Interviewer: What is the target, and where does the binder sit on it?

Designer: It is the prophage CP4-57 regulatory protein, AlpA, from Micromonosporaceae. The modelled site is mostly loops, rich in hydrophobic side chains, together with helical positions that include several charged residues.

Interviewer: The target's sequence is: MTRIPLMAIGEIRGRLGVGETRARVIVKRPGFPEPVWELSTGRVWLADEVEAWIAANRPDVAEPAEGDAGQ

The starting binder, a nanobody numbered sequentially rather than by an antibody scheme, is: QVQLVESGGGLVQAGGSLKVSCAASGRTISGYAMAWFRQAPGKEREFVSGISNEGDTGYADSVKGRFTISRDNTKNTVSLQMDSLKPEDTAVYYCAAIRADGGGEVYSLEIDYWGQGTQVTVSS

Modelled complex:
Amino acid sequence: MTRIPLMAIGEIRGRLGVGETRARVIVKRPGFPEPVWELSTGRVWLADEVEAWIAANRPDVAEPAEGDAGQ
Amino acid sequence: QVQLVESGGGLVQAGGSLKVSCAASGRTISGYAMAWFRQAPGKEREFVSGISNEGDTGYADSVKGRFTISRDNTKNTVSLQMDSLKPEDTAVYYCAAIRADGGGEVYSLEIDYWGQGTQVTVSS
């Protein structure tokens, strides 16, 4: 089973455990990864880059809870 | 159910070119964003390139300027032209169909279908 290697804003918000407005602020921070693919209807990020950012910047949420469906 | 079948892989010398193609059966790819991923031995599957139904393209930094993605909804195919190949491009290349909302902001992504992969080997 392969992991989904991409995230949109909804996946990022869920991973961070924050509301949509807060997530949109966080993704604009200077150290946050750049989108890899800009669709006319939104932005797409590399999941590995987002997870690396979380590990470095949000250690409080860095590891998914045991039993997380998002392996 | 949709099946995605990749083809066009092979052995090529560094500096050479190769085109891989992805054909969908059972359903049109119209309405899907399509993407190529690759996985080298011992590494995680990584994004290579994507193309939306509207034609917006994205490329991983490691392939920009060398790879060109295209789609042909009439033939129900997506292709990746790979030029200036390097040994580091050696991998199994996978095609994927991504559900993207039409008309609204993309909020979440689902990969509905994956292909079985085609091997690309670049010798030095």

How should we read the comparisons?

Designer: None of these binders has been made or assayed, so every structure and outcome is a prediction. Each step is compared with the baseline, the best design so far. All substitutions are in the nanobody, whose binding loops are CDR1, CDR2 and CDR3.

Interviewer: What does S52D do in CDR2?

Designer: It gives a predicted gain and enters the baseline. Serine only grazes target W37 and L39. Aspartate rests against target L39 and hydrogen-bonds to both the backbone and side chain of target S40, whose donor groups probably suit a carboxylate.

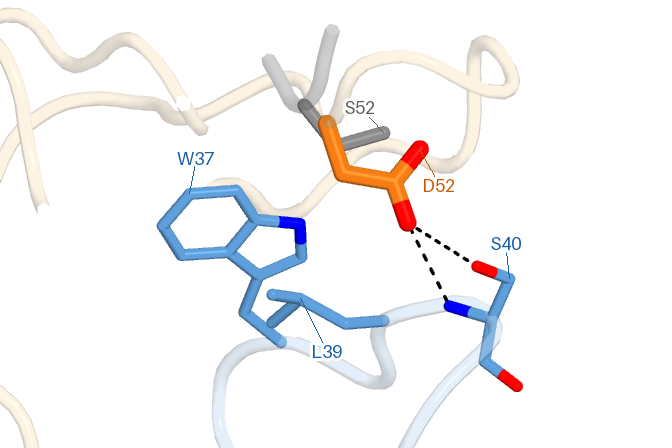
S52D beside target W37, L39 and S40, with the old side chain gray, the new one orange and target residues blue. In every panel, a dashed line is a polar contact in that particular model; the description keeps to bonds found in a majority of the models.

Interviewer: And G50V in CDR2 with L109N in CDR3?

Designer: Predicted affinity is far lower. In the baseline, G50 lies just beside target W37, while L109 nestles among target I4, L6, M7, A8 and V44. The variant has no reliable pose, so crowding at 50 and a polar amide in a hydrophobic patch are only possible explanations.

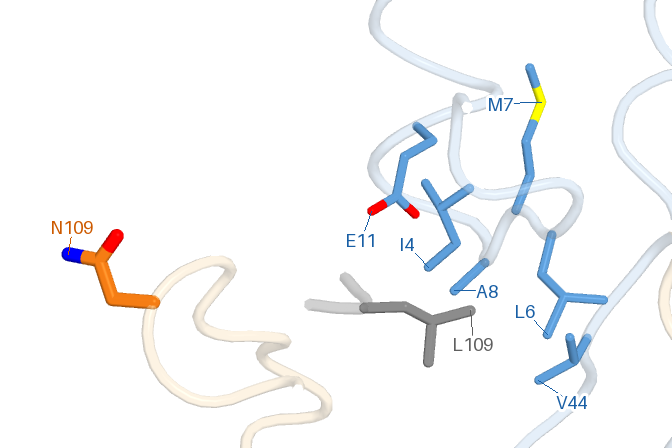
L109N overlaid on the baseline pose, with target I4, L6, M7, A8, E11 and V44.

Interviewer: What about E105Y, Y107G and L109S, all in CDR3?

Designer: They bring a large predicted loss. E105 normally forms a salt bridge with target R24, and Y107 lies against target I9, G10 and E20 while hydrogen-bonding to target R13. The charge, the ring and the leucine all go at once, and without a dependable pose I cannot divide the blame.

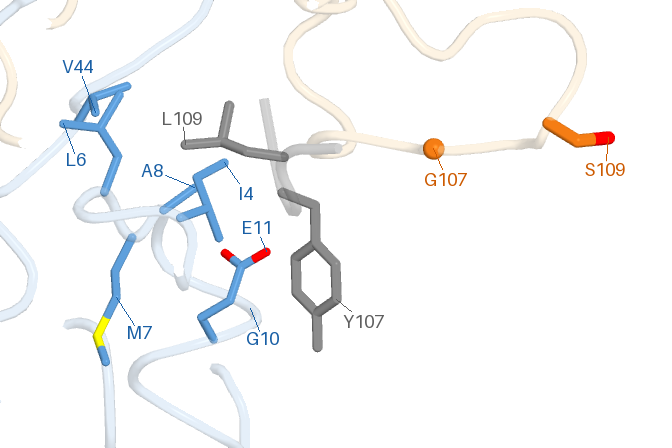
L109S and Y107G overlaid on the baseline pose, near target L6, M7, A8, G10 and V44.

Interviewer: How does Y59I in CDR2 fare with L109Y?

Designer: The pair is predicted to bind far more weakly. Position 59 skims target V36 either way. Y109 keeps target A8 and V44 but trades target I4, L6, M7 and a backbone hydrogen bond to E11 for target L39, G42 and R43. Binder D56 also loses target L39 and S40. The ring may fit leucine's place poorly, disturbing the wider interface.

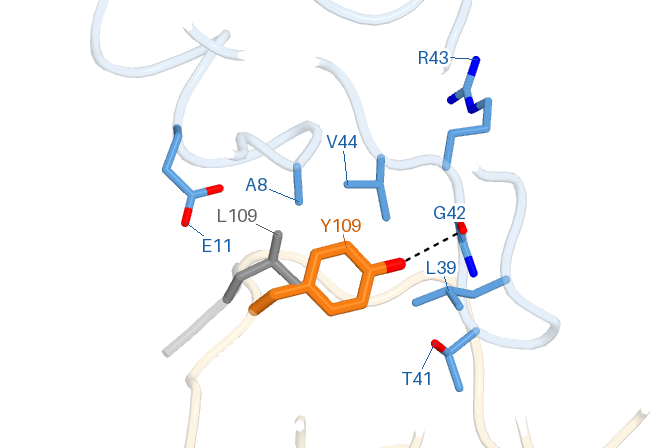
L109Y with target A8, E11, L39, G42, R43 and V44.

Interviewer: What happens with D56W in CDR2?

Designer: It is expected to enhance affinity, and it is carried forward. Both residues touch target L39 and S40 and hydrogen-bond through their backbone to target W37. Tryptophan actually gives up a hydrogen bond to the target S40 backbone, so the contacts do not explain the gain. Its broad ring may bury more surface.

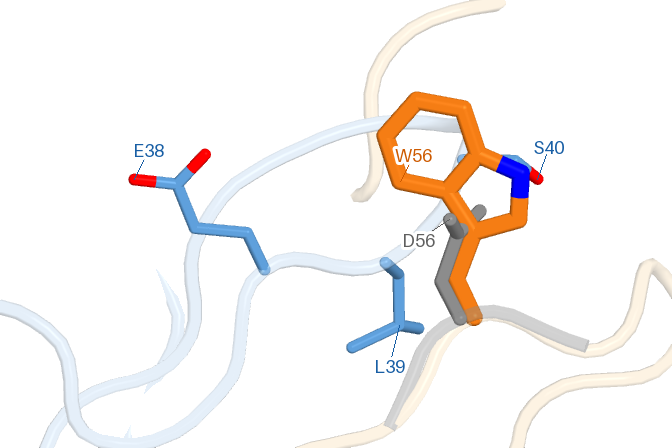
D56W beside target E38, L39 and S40.

Interviewer: Suppose N53G comes with W56D in the same loop?

Designer: That is predicted to be harmful. Glycine loses asparagine's faint contact with target S40, while aspartate restores its bond to that residue's backbone. The result agrees with a preference for tryptophan at 56, although N53G could contribute.

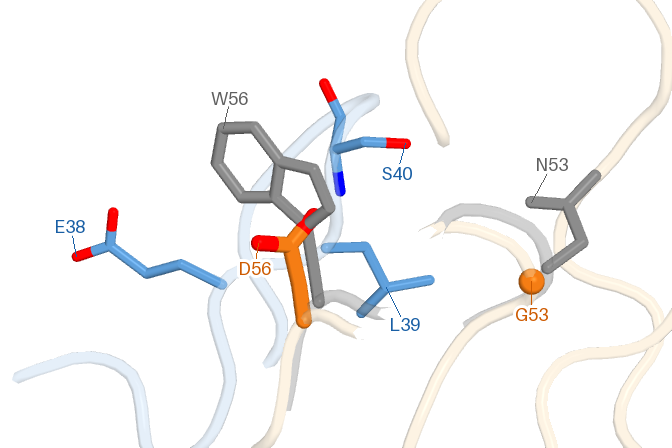
W56D and N53G with target E38, L39 and S40.

Interviewer: What of A33L in CDR1, combined with D52S and Y107D?

Designer: Predicted affinity is about the same, so the baseline stays. L33 keeps alanine's contact with target W37 and also reaches target L39. S52 gives up the hydrogen bonds to target S40, and D107 exchanges tyrosine's packing for a salt bridge with target R13. Gains and losses may be cancelling.

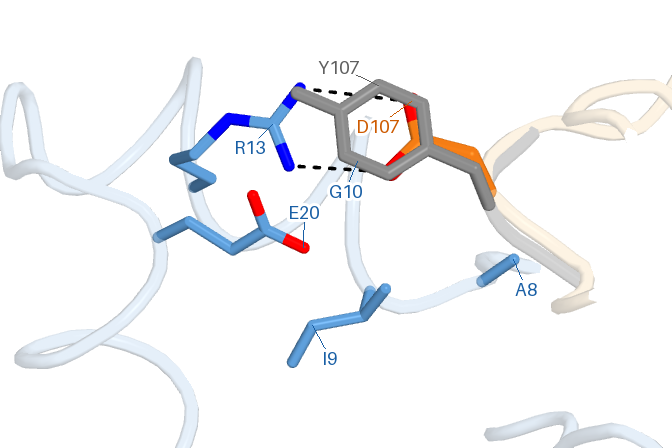
Y107D with target A8, I9, G10, R13 and E20.

Interviewer: And G104L, S108T and L109F in CDR3?

Designer: These are expected to reduce affinity. L104 adds a backbone hydrogen bond with target T41 and contact with target G42, while position 108 stays peripheral. F109 retains target E11 and V44 but loses target L6, M7 and A8. That lost packing is a plausible cause, though this step does not isolate it.

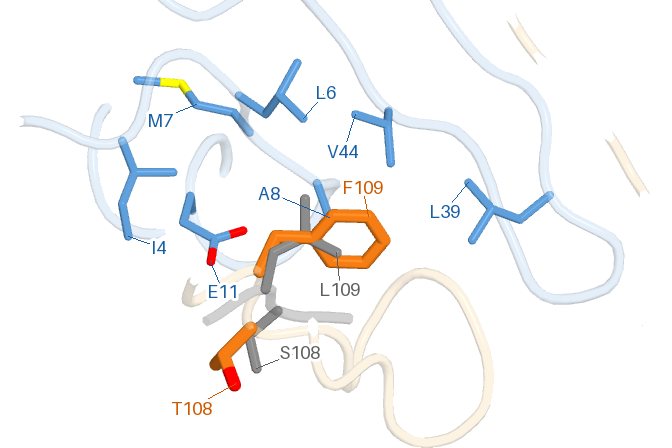
L109F and S108T near target L6, M7, A8, E11 and V44.

Interviewer: What does E54L do in CDR2?

Designer: It is predicted to be harmless, with no advantage, and is not kept. Glutamate and leucine both lean on target S40, which suggests that this contact does not need a charge.

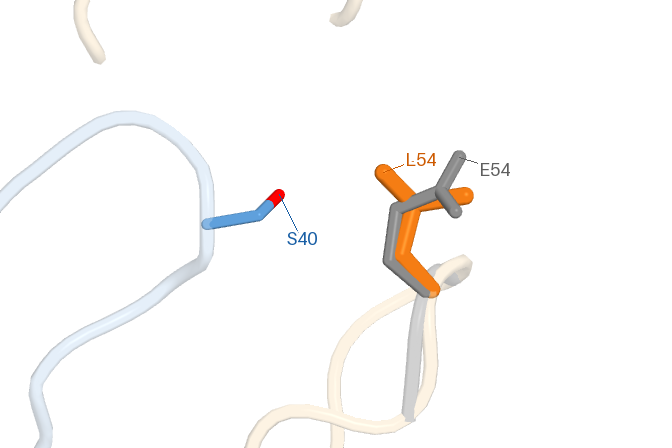
E54L beside target S40.

Interviewer: How about A33V, N53E and V106Q, one in each loop?

Designer: The predicted loss is large. V33 reaches target L39 as well as W37, and E53 makes no lasting contact. V106 lies against target T41 and G42, bonding backbone to backbone with T41, whereas Q106 only brushes target I9, G10, R13 and E20. Binder Y107 also loses its packing on target I9 and G10 and its bond to R13. CDR3 seems displaced, possibly by the glutamine.

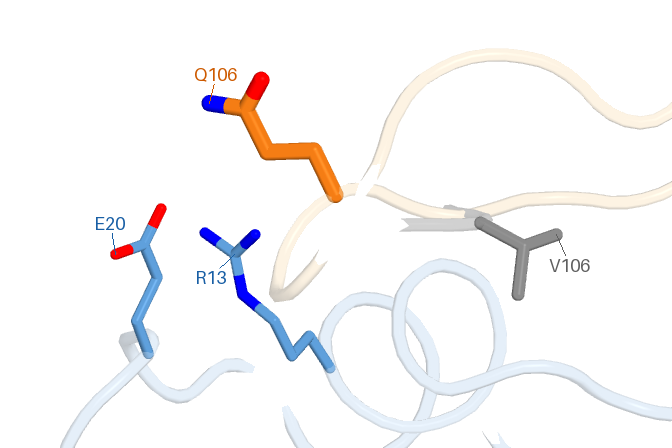
V106Q with target R13 and E20, the old binder overlaid on the new pose.

Interviewer: What comes of D52T, Y107R and L109M?

Designer: This variant is predicted to bind much more weakly. It has no trustworthy pose, so I can only reason from the old contacts. Threonine may not reproduce aspartate's bonds to target S40, arginine puts positive charge near target R13, and methionine lacks the branched shape that leucine presents to target L6, M7 and A8.

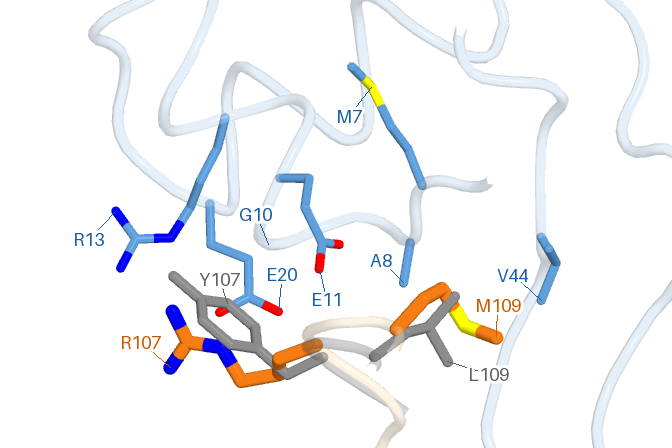
L109M and Y107R near target M7, A8, G10, R13, E20 and V44.

Interviewer: And Y107D by itself?

Designer: Predicted affinity is essentially unchanged, and the baseline keeps tyrosine. Aspartate preserves the backbone hydrogen bond with target G10, loses packing against target I9, G10 and E20, and replaces the hydrogen bond to target R13 with a salt bridge. Charge pairing apparently makes up for the ring.

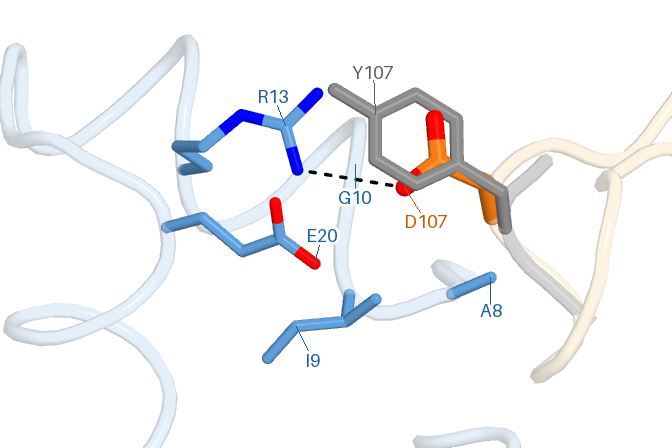
Y107D among target A8, I9, G10, R13 and E20.

Interviewer: What if A33L accompanies Y107D?

Designer: Predicted affinity is higher, and both join the baseline. L33 spans target W37 and L39, where alanine reaches only W37, and D107 pairs with target R13. Since Y107D alone is neutral, leucine's extra hydrophobic reach probably supplies the gain, at least alongside D107. The same pair with D52S shows no gain, which again supports aspartate at 52.

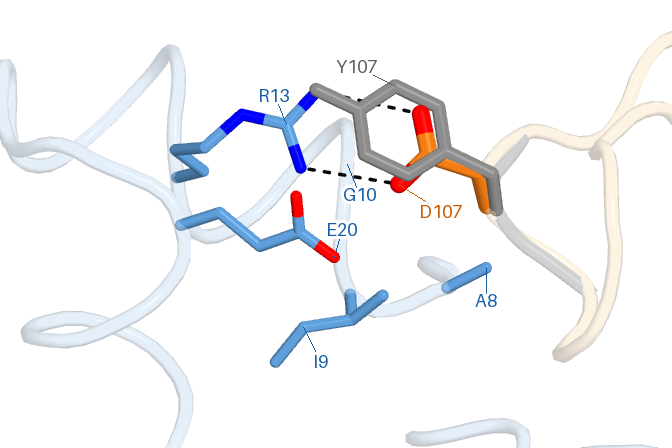
Y107D shown with target A8, I9, G10, R13 and E20.

Interviewer: How does E54L fare on this baseline?

Designer: There is again no appreciable predicted change, so glutamate stays. Either side chain touches target S40, and a more hydrophobic one finds no new partner.

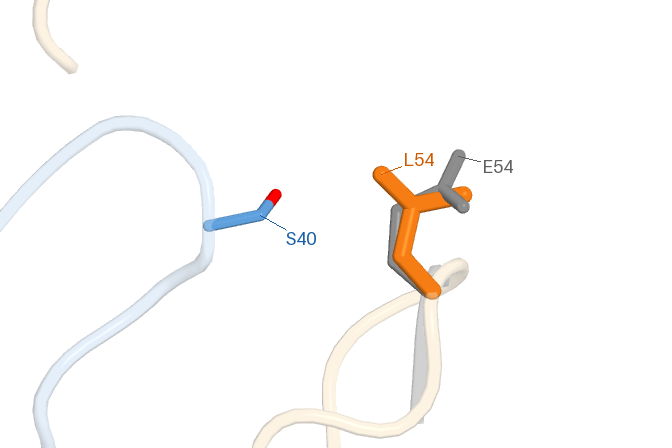
E54L next to target S40.

Interviewer: What about W56E with L109S?

Designer: Together they are expected to reduce affinity sharply. W56 covers target L39 and S40, and L109 contacts the patch around target L6. Polar replacements probably weaken both areas of packing, but the variant cannot be placed with confidence.

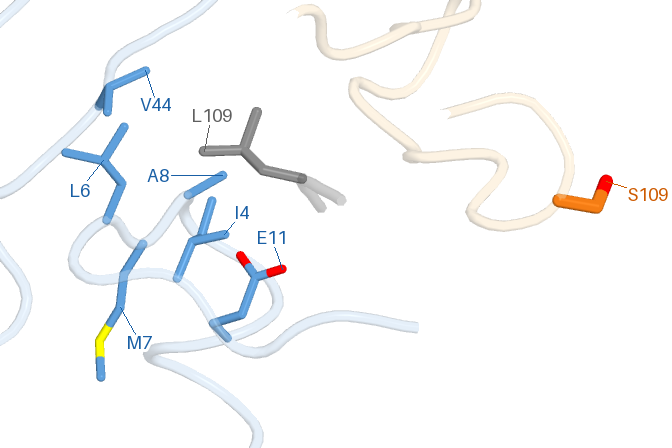
L109S overlaid on the baseline pose, with target I4, L6, M7, A8, E11 and V44.

Interviewer: And D112A in CDR3?

Designer: It is predicted to be neutral and is not adopted. Neither aspartate nor alanine holds a steady contact with the target here, which fits that result.

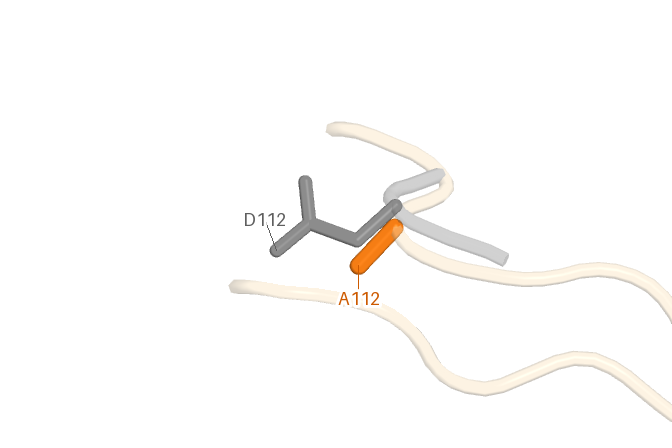
D112A, with no target residue near enough to draw.

Interviewer: What happens when D112A comes with its neighbour I111E and with I51Q in CDR2?

Designer: The trio is predicted to bind more tightly and becomes the baseline. Position 51 still only grazes target W37. E111 largely gives up isoleucine's contact with target I4, and A112 takes it over. Binder R45, W56 and G104 gain contacts with target T2, E38 and T41 respectively, while L109 loses target V44. The interface may settle differently, but no single substitution can be credited.

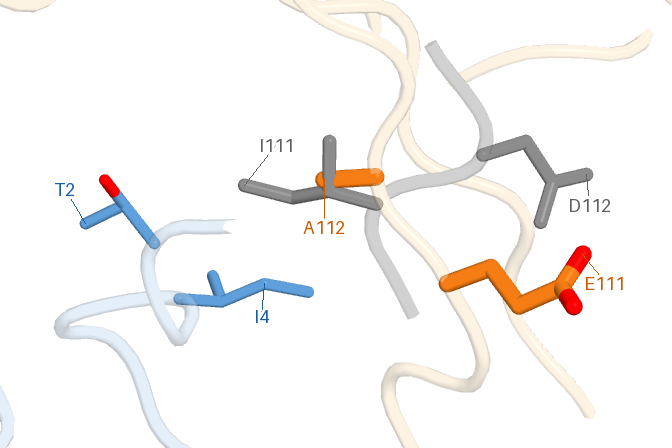
I111E and D112A with target T2 and I4.

Interviewer: What do G50I and D52N do together?

Designer: They are predicted to be very harmful. No reliable pose emerges. Isoleucine adds bulk where glycine lies near target W37, and asparagine removes the charge from the group bonding to target S40, so either could matter.

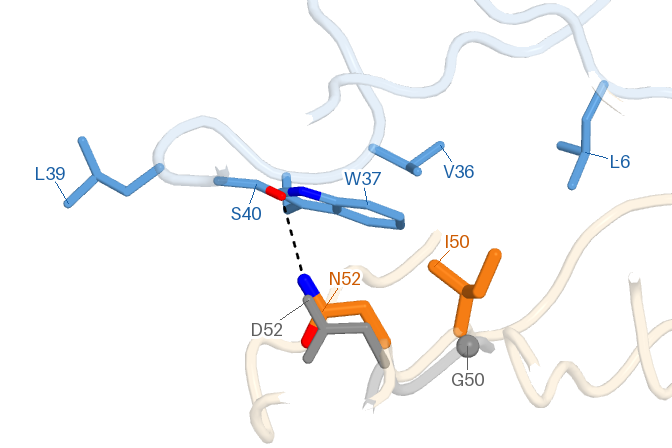
D52N and G50I with target L6, V36, W37, L39 and S40.

Interviewer: And G50I alone?

Designer: Predicted affinity is again far lower, so this substitution is sufficient for a large loss. The pose remains uncertain, but both valine and isoleucine at 50 appear in poor variants. Glycine's slight contact with target W37 may mean that it leaves room a branched side chain would block.

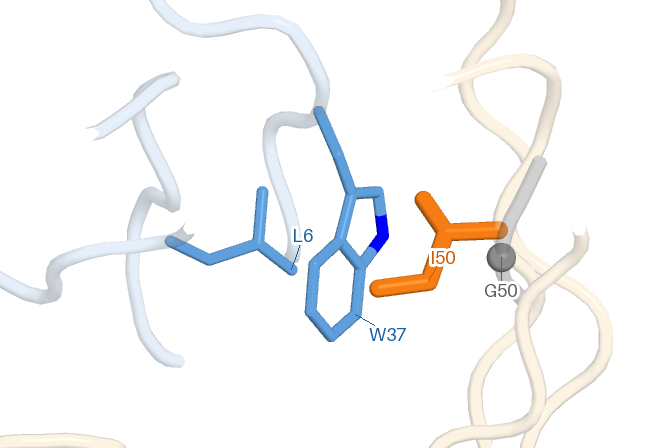
G50I beside target L6 and W37.

Interviewer: Which design is best overall?

Designer: The one carrying A33L, I51Q, S52D, D56W, Y107D, I111E and D112A. Its predicted affinity is far higher than the starting design's, and its interface is modelled with confidence.

Its sequence is: QVQLVESGGGLVQAGGSLKVSCAASGRTISGYLMAWFRQAPGKEREFVSGQDNEGWTGYADSVKGRFTISRDNTKNTVSLQMDSLKPEDTAVYYCAAIRADGGGEVDSLEEAYWGQGTQVTVSS

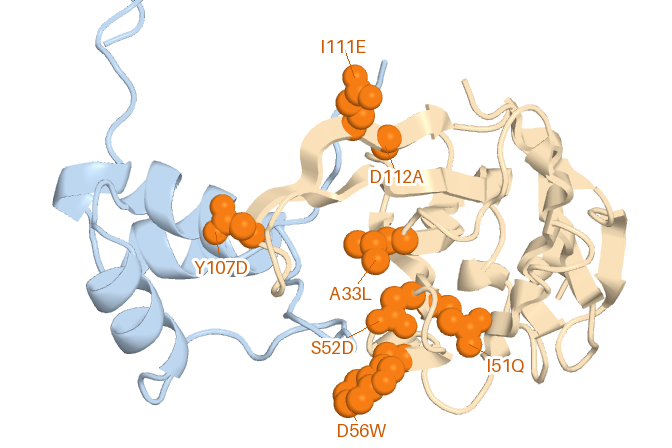
The whole final complex, with the target pale blue, the binder pale orange and side chains that differ from the start as orange spheres.

Interviewer: So what does this target want from a binder?

Designer: The predictions favor hydrophobic cover and well-placed hydrogen bonds along target W37 to S40: leucine at binder position 33, tryptophan at 56, and aspartate at 52 facing target S40. Framework F37 and F47 add aromatic packing around target L6, although neither is varied.

In CDR3, they favor keeping L109 against target I4, L6, M7 and A8. Every variant replacing it shows a predicted loss, though always with other substitutions present. With the same caveat, they favor V106, whose backbone pairs with target T41, and E105, which forms salt bridges with target R24 and R43. Position 107 accepts tyrosine or aspartate near target R13, and 54 accepts glutamate or leucine. Q51, E111 and A112 are supported only as a set.

The predictions argue most directly against branched bulk at 50, where glycine is preferred. They also suggest avoiding polar or aromatic replacements for L109 and, more tentatively, a positive charge facing target R13.